# Fitting a nanobody to a THUMP domain-containing protein

A surface rich in charged and polar side chains is an awkward thing to grip. Water already suits those groups, so a binder has to replace the hydrogen bonds it displaces while making use of whatever nonpolar surface is available. That is the problem at this site on a THUMP domain-containing protein from Spiruromorpha, where arginines, acidic residues and serines mix with leucines and prolines across helices and loops.

The target sequence: MRYSMEKNKKRRDRFRYNQNVKQRWVESGCCGLFFTCNGNEKQAVREAYNVIEQALEIWKKDGHSEEDSDDELAEKGTNFGSDQEDVADSVKRFCDQARSDSRNVKKRKIWQRPTGTNNCLFFTVKGVNDKNVYDFVDYLVEMVLKERCCRLLQRVWPVERTCRVDMVELDMEVSRLVSRHFHPTEDGKWPTYLFDFKARNNDSLGKGDVMDMVLLALKQLAPDSHVSLDNPHIAVLVQIVHKSVMLSCIKHFLARRKLSLHHKK

The starting binder, a 119-residue nanobody: QVQLVESGGGLVQAGGSLRLSCTASGRTSSILQIAWFRQAPGKEREFLATVDYLVDETYYMDSVKGRFTISRDKGKNTVYLQMDSLKPEDTAVYYCTANVRSPSGEQYWGQGTQVTVSS

Modelled complex:
């Protein structure tokens, strides 16, 4: 909205193939799962619903109740302007018919939130919040790699929190992220880190500006933590997708090939 | 600039309790995080616990988890460390620290308060 006319025109030209997606982005304050795919987006959405549902079943069997988590967070984070034009709802109806053998009054567990960007899929999940989203995604990744049940999805990231593409809001949210994840471990040593950045369908913020912000937060909150480019304990991941920023701190990021859903060839 | 003053230290018998206070003054709106450290004679400073001002969440090292509780009174610019089930090995000078929003990444320290736990 405050973009220059040239930037807005550039976005409209890129979005004409996906006419409705340029009007949507993930609302601030969401916690969820961010997937990428390489085309065939409708089938990739169906695949994402299936793997999340399977991960939820494993999650429940390990003693995690879907009702013990903050359902309010998942529901609040799903209100993104309007749900009226959500393409995922039509795909979800097909998937629900294939899964359901009865017409009971079931509550929805998984919501796709439009990202406004091709091949970028975001989901909020009932019972998955900022206290457990990392563990949930670990379960999902382990399951997918063992069962090889993803053909279209390429990567998944836990997203602890979304915010606007705004330097003031982002600075605050980066500080919160660092404060939550950077503490001495049981041996008294501070974790090492890597900064990772990707912008998709947005060029209003550069990697350098975001990196300076993350490094300053680390200097303020975790001055004894050092960079490790090849074996970090924590990857501070900042991803811009259209008008949203997605924030994560991910353990073993490089060792897990940035959370690829496919085995190394 | 932030100033920190600790209070509430003293002598206590093993199994007893103390509550330390850390009162902040100055540019307290810049505070991102308050932490407690301690230093026993001949040992390095040891991080104990922290409270984050942005999300109002706490973190504890395993050595004090379950015995120590950090809490915050926003109205008084004060952070407390409630120490229960004290042991002689908890004997140390206790410091509070503030990490603040600044270009230089400054961390402010109080002067410390002595806690002595007798057997």
């Amino acid at each position: 909205m405050r973009y220059s006319m040239e930037k807005n025109k550039k976005r409209r030209d890129r979005f004409r193939y996906n006419q409705n997606v340029k009007q949507r982005w993930v609302e601030s304050g969401c916690c969820g799962l961010f997937f990428t795919c390489n085309g065939n987006e409708k089938q990739a959405v169906r695949e994402a619903y299936n793997v999340i549902e399977q991960a939820l079943e494993i999650w429940k069997k390990d003693g995690h109740s879907e009702e013990d988590s903050d359902d309010e967070l998942a529901e609040k984070g799903t209100n993104f302007g309007s749900d009226q034009e959500d393409v995922a709802d039509s795909v979800k109806r097909f998937c629900d018919q294939a899964r359901s053998d009865s017409r009971n009054v079931k509550k929805r567990k998984i919501w796709q939130r439009p990202t406004g960007t091709n091949n970028c899929l975001f989901f909020t999940v009932k019972g998955v919040n900022d206290k457990n989203v990392y563990d949930f995604v670990d379960y999902l990744v382990e399951m997918v790699l063992k069962e090889r049940c993803c053909r279209l999805l390429q990567r998944v990231w836990p997203v602890e929190r979304t915010c606007r593409v705004d330097m003031v809001e982002l600075d605050m949210e980066v500080s919160r992220l660092v404060s939550r994840h950077f503490h001495p471990t049981e041996d008294g040593k501070w974790p090492t880190y890597l900064f990772d950045f990707k912008a998709r369908n947005n060029d209003s913020l550069g990697k350098g500006d975001v990196m300076d912000m993350v490094l300053l937060a680390l200097k303020q909150l975790a001055p004894d933590s050092h960079v490790s480019l090849d074996n970090p304990h924590i990857a501070v991941l900042v991803q811009i997708v259209h008008k949203s920023v997605m924030l994560s701190c991910i353990k073993h990021f490089l060792a897990r090939r940035k959370l690829s859903l496919h085995h190394k060839k | 600039q932030v100033q920190l003053v600790e209070s509430g230290g003293g002598l206590v018998q093993a199994g007893g309790s103390l509550r330390l206070s850390c009162t902040a003054s100055g540019r307290t709106s810049s505070i991102l995080q308050i932490a407690w450290f301690r230093q026993a004679p001949g040992k390095e400073r040891e991080f104990l616990a922290t409270v984050d001002y942005l999300v109002d969440e706490t973190y504890y090292m395993d050595s004090v988890k379950g015995r120590f509780t950090i809490s915050r009174d926003k109205g008084k610019n004060t952070v407390y460390l409630q120490m229960d089930s004290l042991k002689p090995e908890d004997t140390a000078v206790y410091y509070c620290t503030a990490n603040v929003r600044s270009p230089s990444g400054e961390q402010y320290w109080g002067q410390g308060t002595q806690v002595t736990v007798s057997s």

Residues are numbered sequentially along each chain, without an antibody numbering scheme. At the start, the binder's CDR1 and CDR3 loops meet the target around Gln220 and Leu221. CDR2 lies along the target from Ser175 to Pro184, and the framework also touches that proline.

A script chooses the mutations, and each variant is made from the current lead, the best design so far, and compared with it. All structures and effects on binding are computed predictions, with nothing measured.

## CDR1 and CDR2 around the target's Ser179

Problem: True or false: compared with the starting design, Q33E changes predicted binding very little.

Solution: False; predicted binding deteriorates sharply. The binder's Gln33 hydrogen-bonds to the target's Ser179 and rests against Leu221, whereas the Glu33 variant cannot be placed reliably on the target. Glutamate has a similar shape but carries a charge and lacks the amide's hydrogen-bond donor, probably a poor trade beside a leucine.

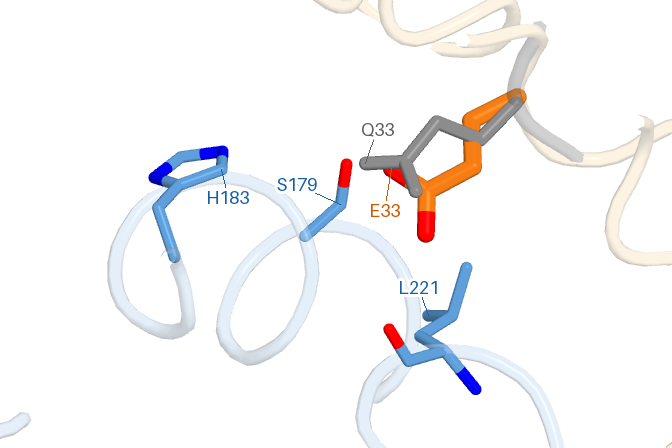
Q33E is overlaid on the earlier design's pose, with the old side chain gray, the new one orange, and target residues Ser179, His183 and Leu221 blue. The close-ups each come from a single predicted structure, whose polar contacts are dashed; the text goes by what most predictions agree on, which may be fewer bonds.

Problem: What's the likely effect of Y59I?

Solution: Likely a large loss in binding. Tyr59 in CDR2 leans on the target's His183 and hydrogen-bonds to the backbone of Pro184. With isoleucine, no convincing complex emerges. The shorter, branched side chain has neither ring nor hydroxyl, so it plausibly fails to hold this target loop.

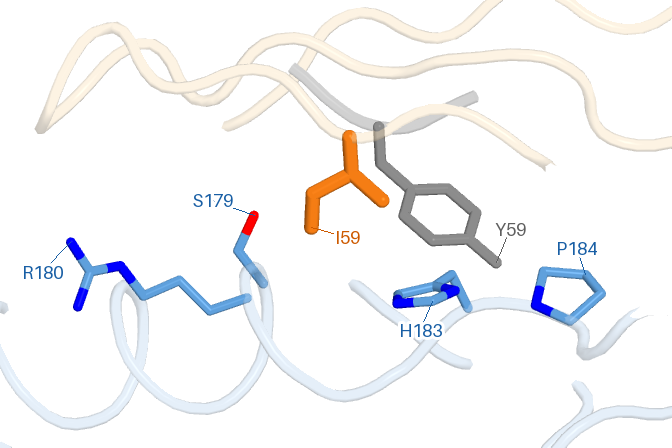
Y59I is shown with the target's Ser179, Arg180, His183 and Pro184.

Problem: The claim is that the L32W variant is a better binder than the current lead. Agree or disagree?

Solution: Disagree; it is predicted to bind far worse. Leu32 in CDR1 nestles against the target's Gln220 and Leu221, and tryptophan leaves the binder's placement uncertain. Its broad, rigid indole may not fit where leucine does.

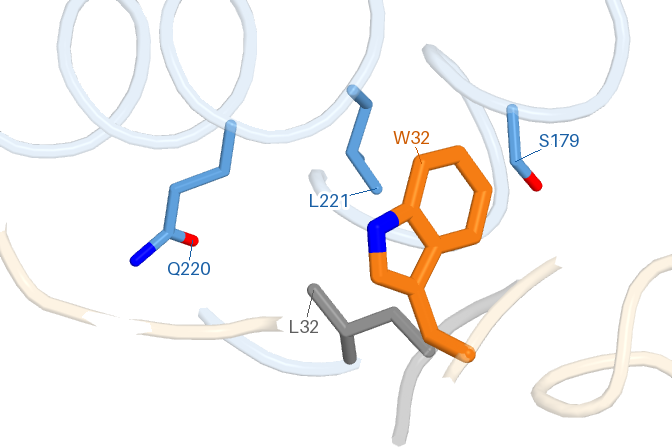
L32W appears beside the target's Ser179, Gln220 and Leu221.

Problem: Does V55I hurt or help binding to the target?

Solution: It helps greatly in the prediction, and this variant becomes the current lead. Val55 in CDR2 touches the target's Arg176; Ile55 keeps that contact and also reaches Ser179 and Arg180. Arginine has a hydrocarbon stalk beneath its charged tip, so isoleucine's extra carbon probably improves packing even on this polar helix.

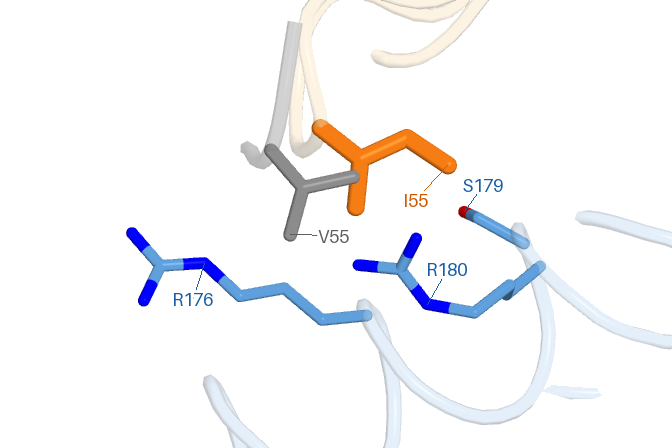
V55I is drawn with the target's Arg176, Ser179 and Arg180.

Problem: True or false: with Ile55 in place, Q33E changes predicted binding very little.

Solution: False; predicted binding again falls steeply. In the current lead, the binder's Gln33 touches the target's Leu221 without the Ser179 hydrogen bond, yet glutamate still yields no dependable arrangement. Losing that bond therefore cannot explain both results, which makes an unwelcome charge the likelier cause.

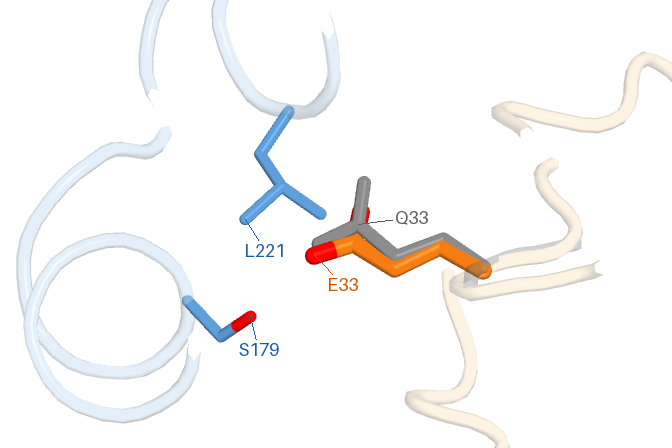
Q33E is superimposed on the earlier design's pose beside the target's Ser179 and Leu221.

## The polar contacts of CDR3 and CDR2

Problem: What's the likely effect of S102N?

Solution: Likely no real change in binding, so the current lead keeps serine. Ser102 in CDR3 makes a backbone hydrogen bond to the target's Gln220, and Asn102 does the same. Because the bond uses the binder's main chain, another small polar residue can apparently support it.

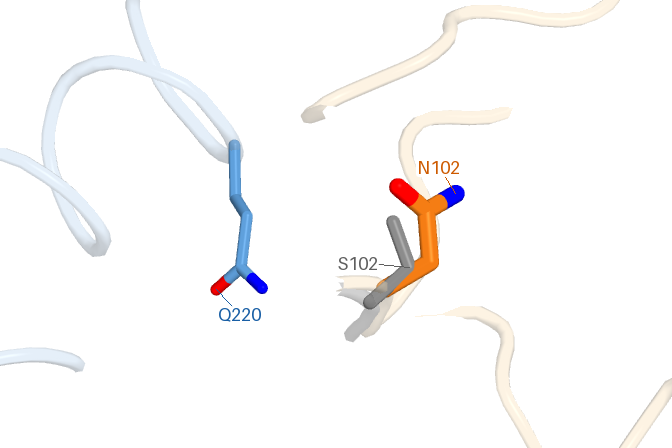
S102N is shown next to the target's Gln220.

Problem: The claim is that the Y59L variant outdoes the current lead. Agree or disagree?

Solution: Disagree; its computed binding is much worse. The binder's Leu59 still contacts the target's His183, but tyrosine's hydrogen bond to the Pro184 backbone is gone. A new backbone hydrogen bond from the binder's Ser104 to the target's Lys219 does not compensate. Together with Y59I, this suggests that nonpolar bulk alone is insufficient here.

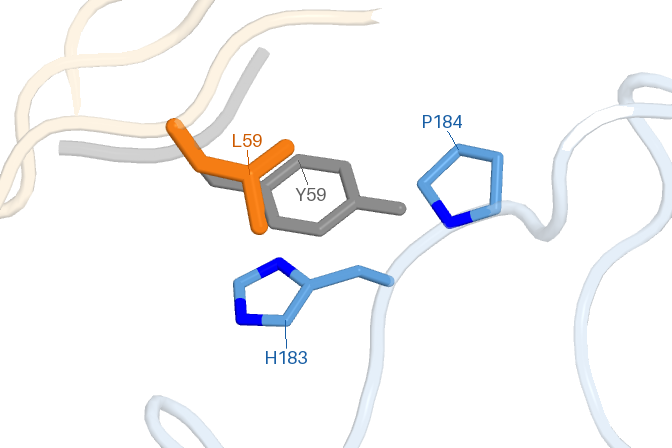
Y59L appears with the target's His183 and Pro184.

Problem: Does R101Y hurt or help binding?

Solution: It hurts predicted binding badly. Arg101 in CDR3 forms a salt bridge with the target's Asp171, while Tyr101 hydrogen-bonds to that aspartate and lies against Gln220. Elsewhere, the binder's Ile55 loses touch with the target's Ser179, and its Tyr59 loses the bond to the target's Pro184. A neutral hydroxyl seems a poor substitute for the positive charge, and the distant losses suggest that the binder shifts.

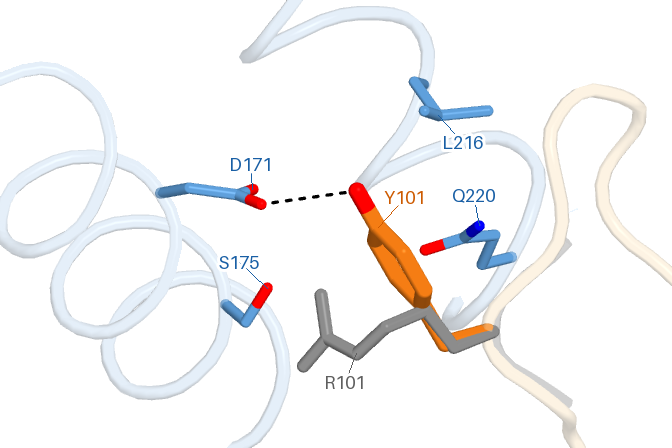
R101Y is drawn among the target's Asp171, Ser175, Leu216 and Gln220.

Problem: True or false: compared with the current lead, E57Y changes predicted binding very little.

Solution: False; predicted binding deteriorates severely. Glu57 in CDR2 has no consistent target contact in the current lead, and the tyrosine variant has no trustworthy placement, so the contacts do not explain this result. Glu57 does pair with the target's Arg180 in the starting design, which hints that its negative charge may still matter.

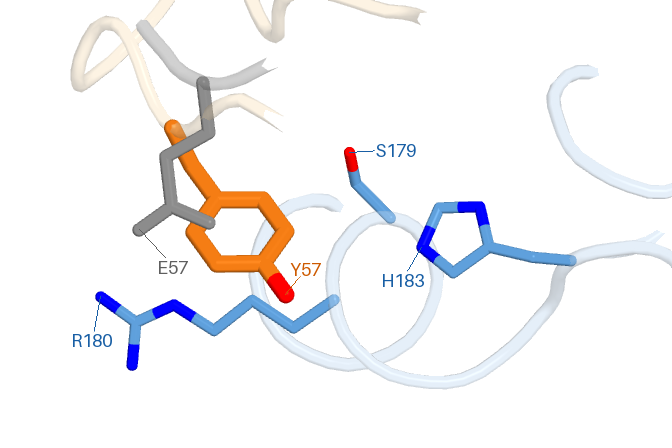
E57Y is shown near the target's Ser179, Arg180 and His183.

## The patch at the target's Gln220

Problem: What's the likely effect of L32H?

Solution: Likely a major loss in binding. The binder's Leu32 covers the target's Gln220 and Leu221, but with histidine the complex is poorly defined. Histidine is much smaller than tryptophan, so bulk alone is unlikely to explain both outcomes. The patch appears to prefer a flexible aliphatic side chain to a flat ring with polar nitrogen.

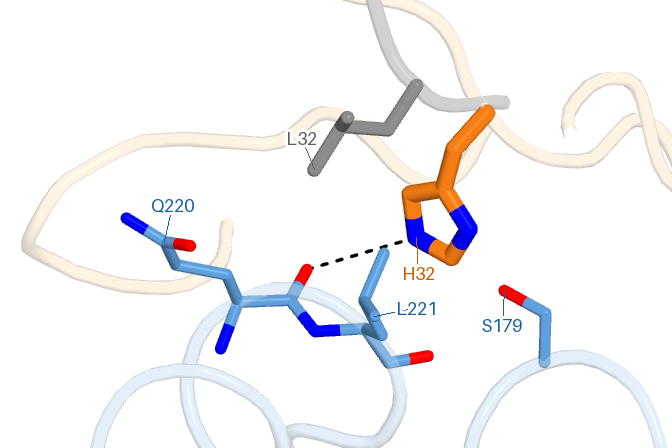
L32H appears alongside the target's Ser179, Gln220 and Leu221.

Problem: The claim is that the S102M variant binds better than the current lead. Agree or disagree?

Solution: Disagree; it is expected to bind far worse. The binder's Ser102 has its backbone bond to the target's Gln220, while the methionine variant settles into no reliable position. Since asparagine is tolerated, methionine's length or nonpolar character may disturb the loop. A side chain can matter even when the contact runs through the backbone.

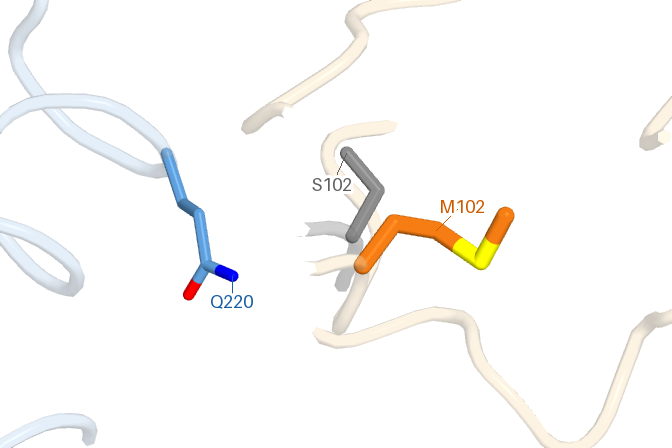
S102M is drawn beside the target's Gln220.

## CDR2 and CDR1 against the helices

Problem: Does D52S hurt or help binding?

Solution: It helps predicted binding, and Ser52 joins Ile55 in the current lead. Both aspartate and serine at this CDR2 position hydrogen-bond to the target's Ser179. Serine may do so more cheaply, since no charge has to shed its water. The binder's Gln33 and Asn99 also gain hydrogen bonds to the target backbone, at Leu221 and Gln220 respectively, although its Ile55 gives up the contact with the target's Ser179.

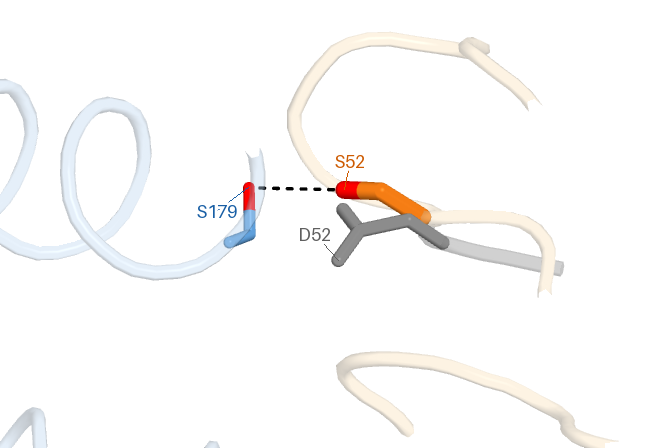
D52S is shown with the target's Ser179.

Problem: True or false: compared with the current lead, S52L changes predicted binding very little.

Solution: False; predicted binding drops a long way. The binder's Ser52 hydrogen-bonds to the target's Ser179, which a leucine side chain cannot do, and the variant finds no credible fit. Removing the original charge is apparently not enough: the position seems to need a compact hydrogen-bonding group.

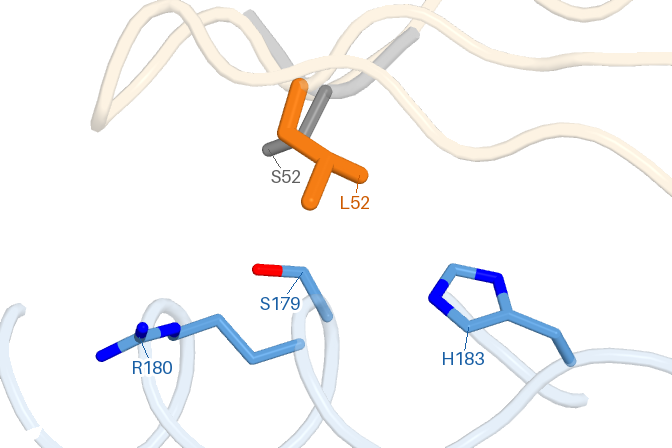
S52L appears with the target's Ser179, Arg180 and His183.

Problem: What's the likely effect of L32W with Ser52 and Ile55 both present?

Solution: Likely a large loss in binding, as before. The binder's Leu32 still sits against the target's Gln220 and Leu221, and tryptophan again leaves the complex unresolved. The CDR2 mutations do not appear to make this patch any more receptive to a ring.

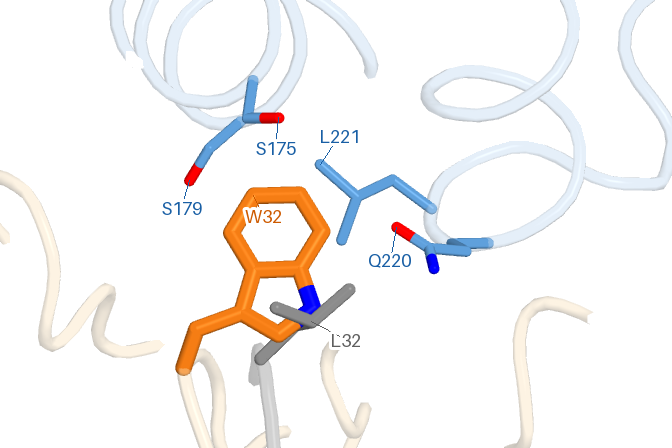
L32W is drawn with the target's Ser175, Ser179, Gln220 and Leu221.

## The whole interface

The best design overall is D52S+V55I, which has a confidently modelled interface and is predicted to bind far better than the start.

Its sequence: QVQLVESGGGLVQAGGSLRLSCTASGRTSSILQIAWFRQAPGKEREFLATVSYLIDETYYMDSVKGRFTISRDKGKNTVYLQMDSLKPEDTAVYYCTANVRSPSGEQYWGQGTQVTVSS

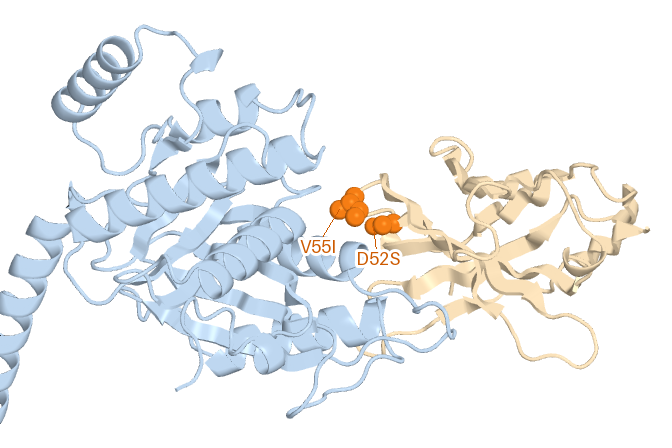
The final complex is shown with the target pale blue, the binder pale orange, and the side chains changed by D52S+V55I as orange spheres.

Along the target's helix from Ser175 to Arg180, the predictions favor a small, neutral hydrogen-bonding residue at binder position 52 and isoleucine at 55 to lie against the arginines. They also favor keeping the charges of the binder's Glu57 and Arg101, which in the final model pair with the target's Arg180 and Asp171. At the target's His183 and Pro184, they favor tyrosine at binder position 59, offering both a ring and a hydroxyl.

Around the target's Gln220 and Leu221, the predicted preference is for leucine at binder position 32, neutral glutamine at 33, and a small polar residue such as serine or asparagine at 102. The binder's Phe47, Leu54, Met61, Asn99 and Pro103 also make contacts, and its Asp62 sits near the like-charged Glu186 of the target, but these positions remain untested.

The predictions argue against tryptophan or histidine at binder position 32, a negative charge at 33, the aliphatic replacements tried at 52, 59 and 102, and tyrosine in place of the charges at 57 or 101. What they favor on this surface is a modest adjustment that keeps the hydrogen bonds and refines the fit around them.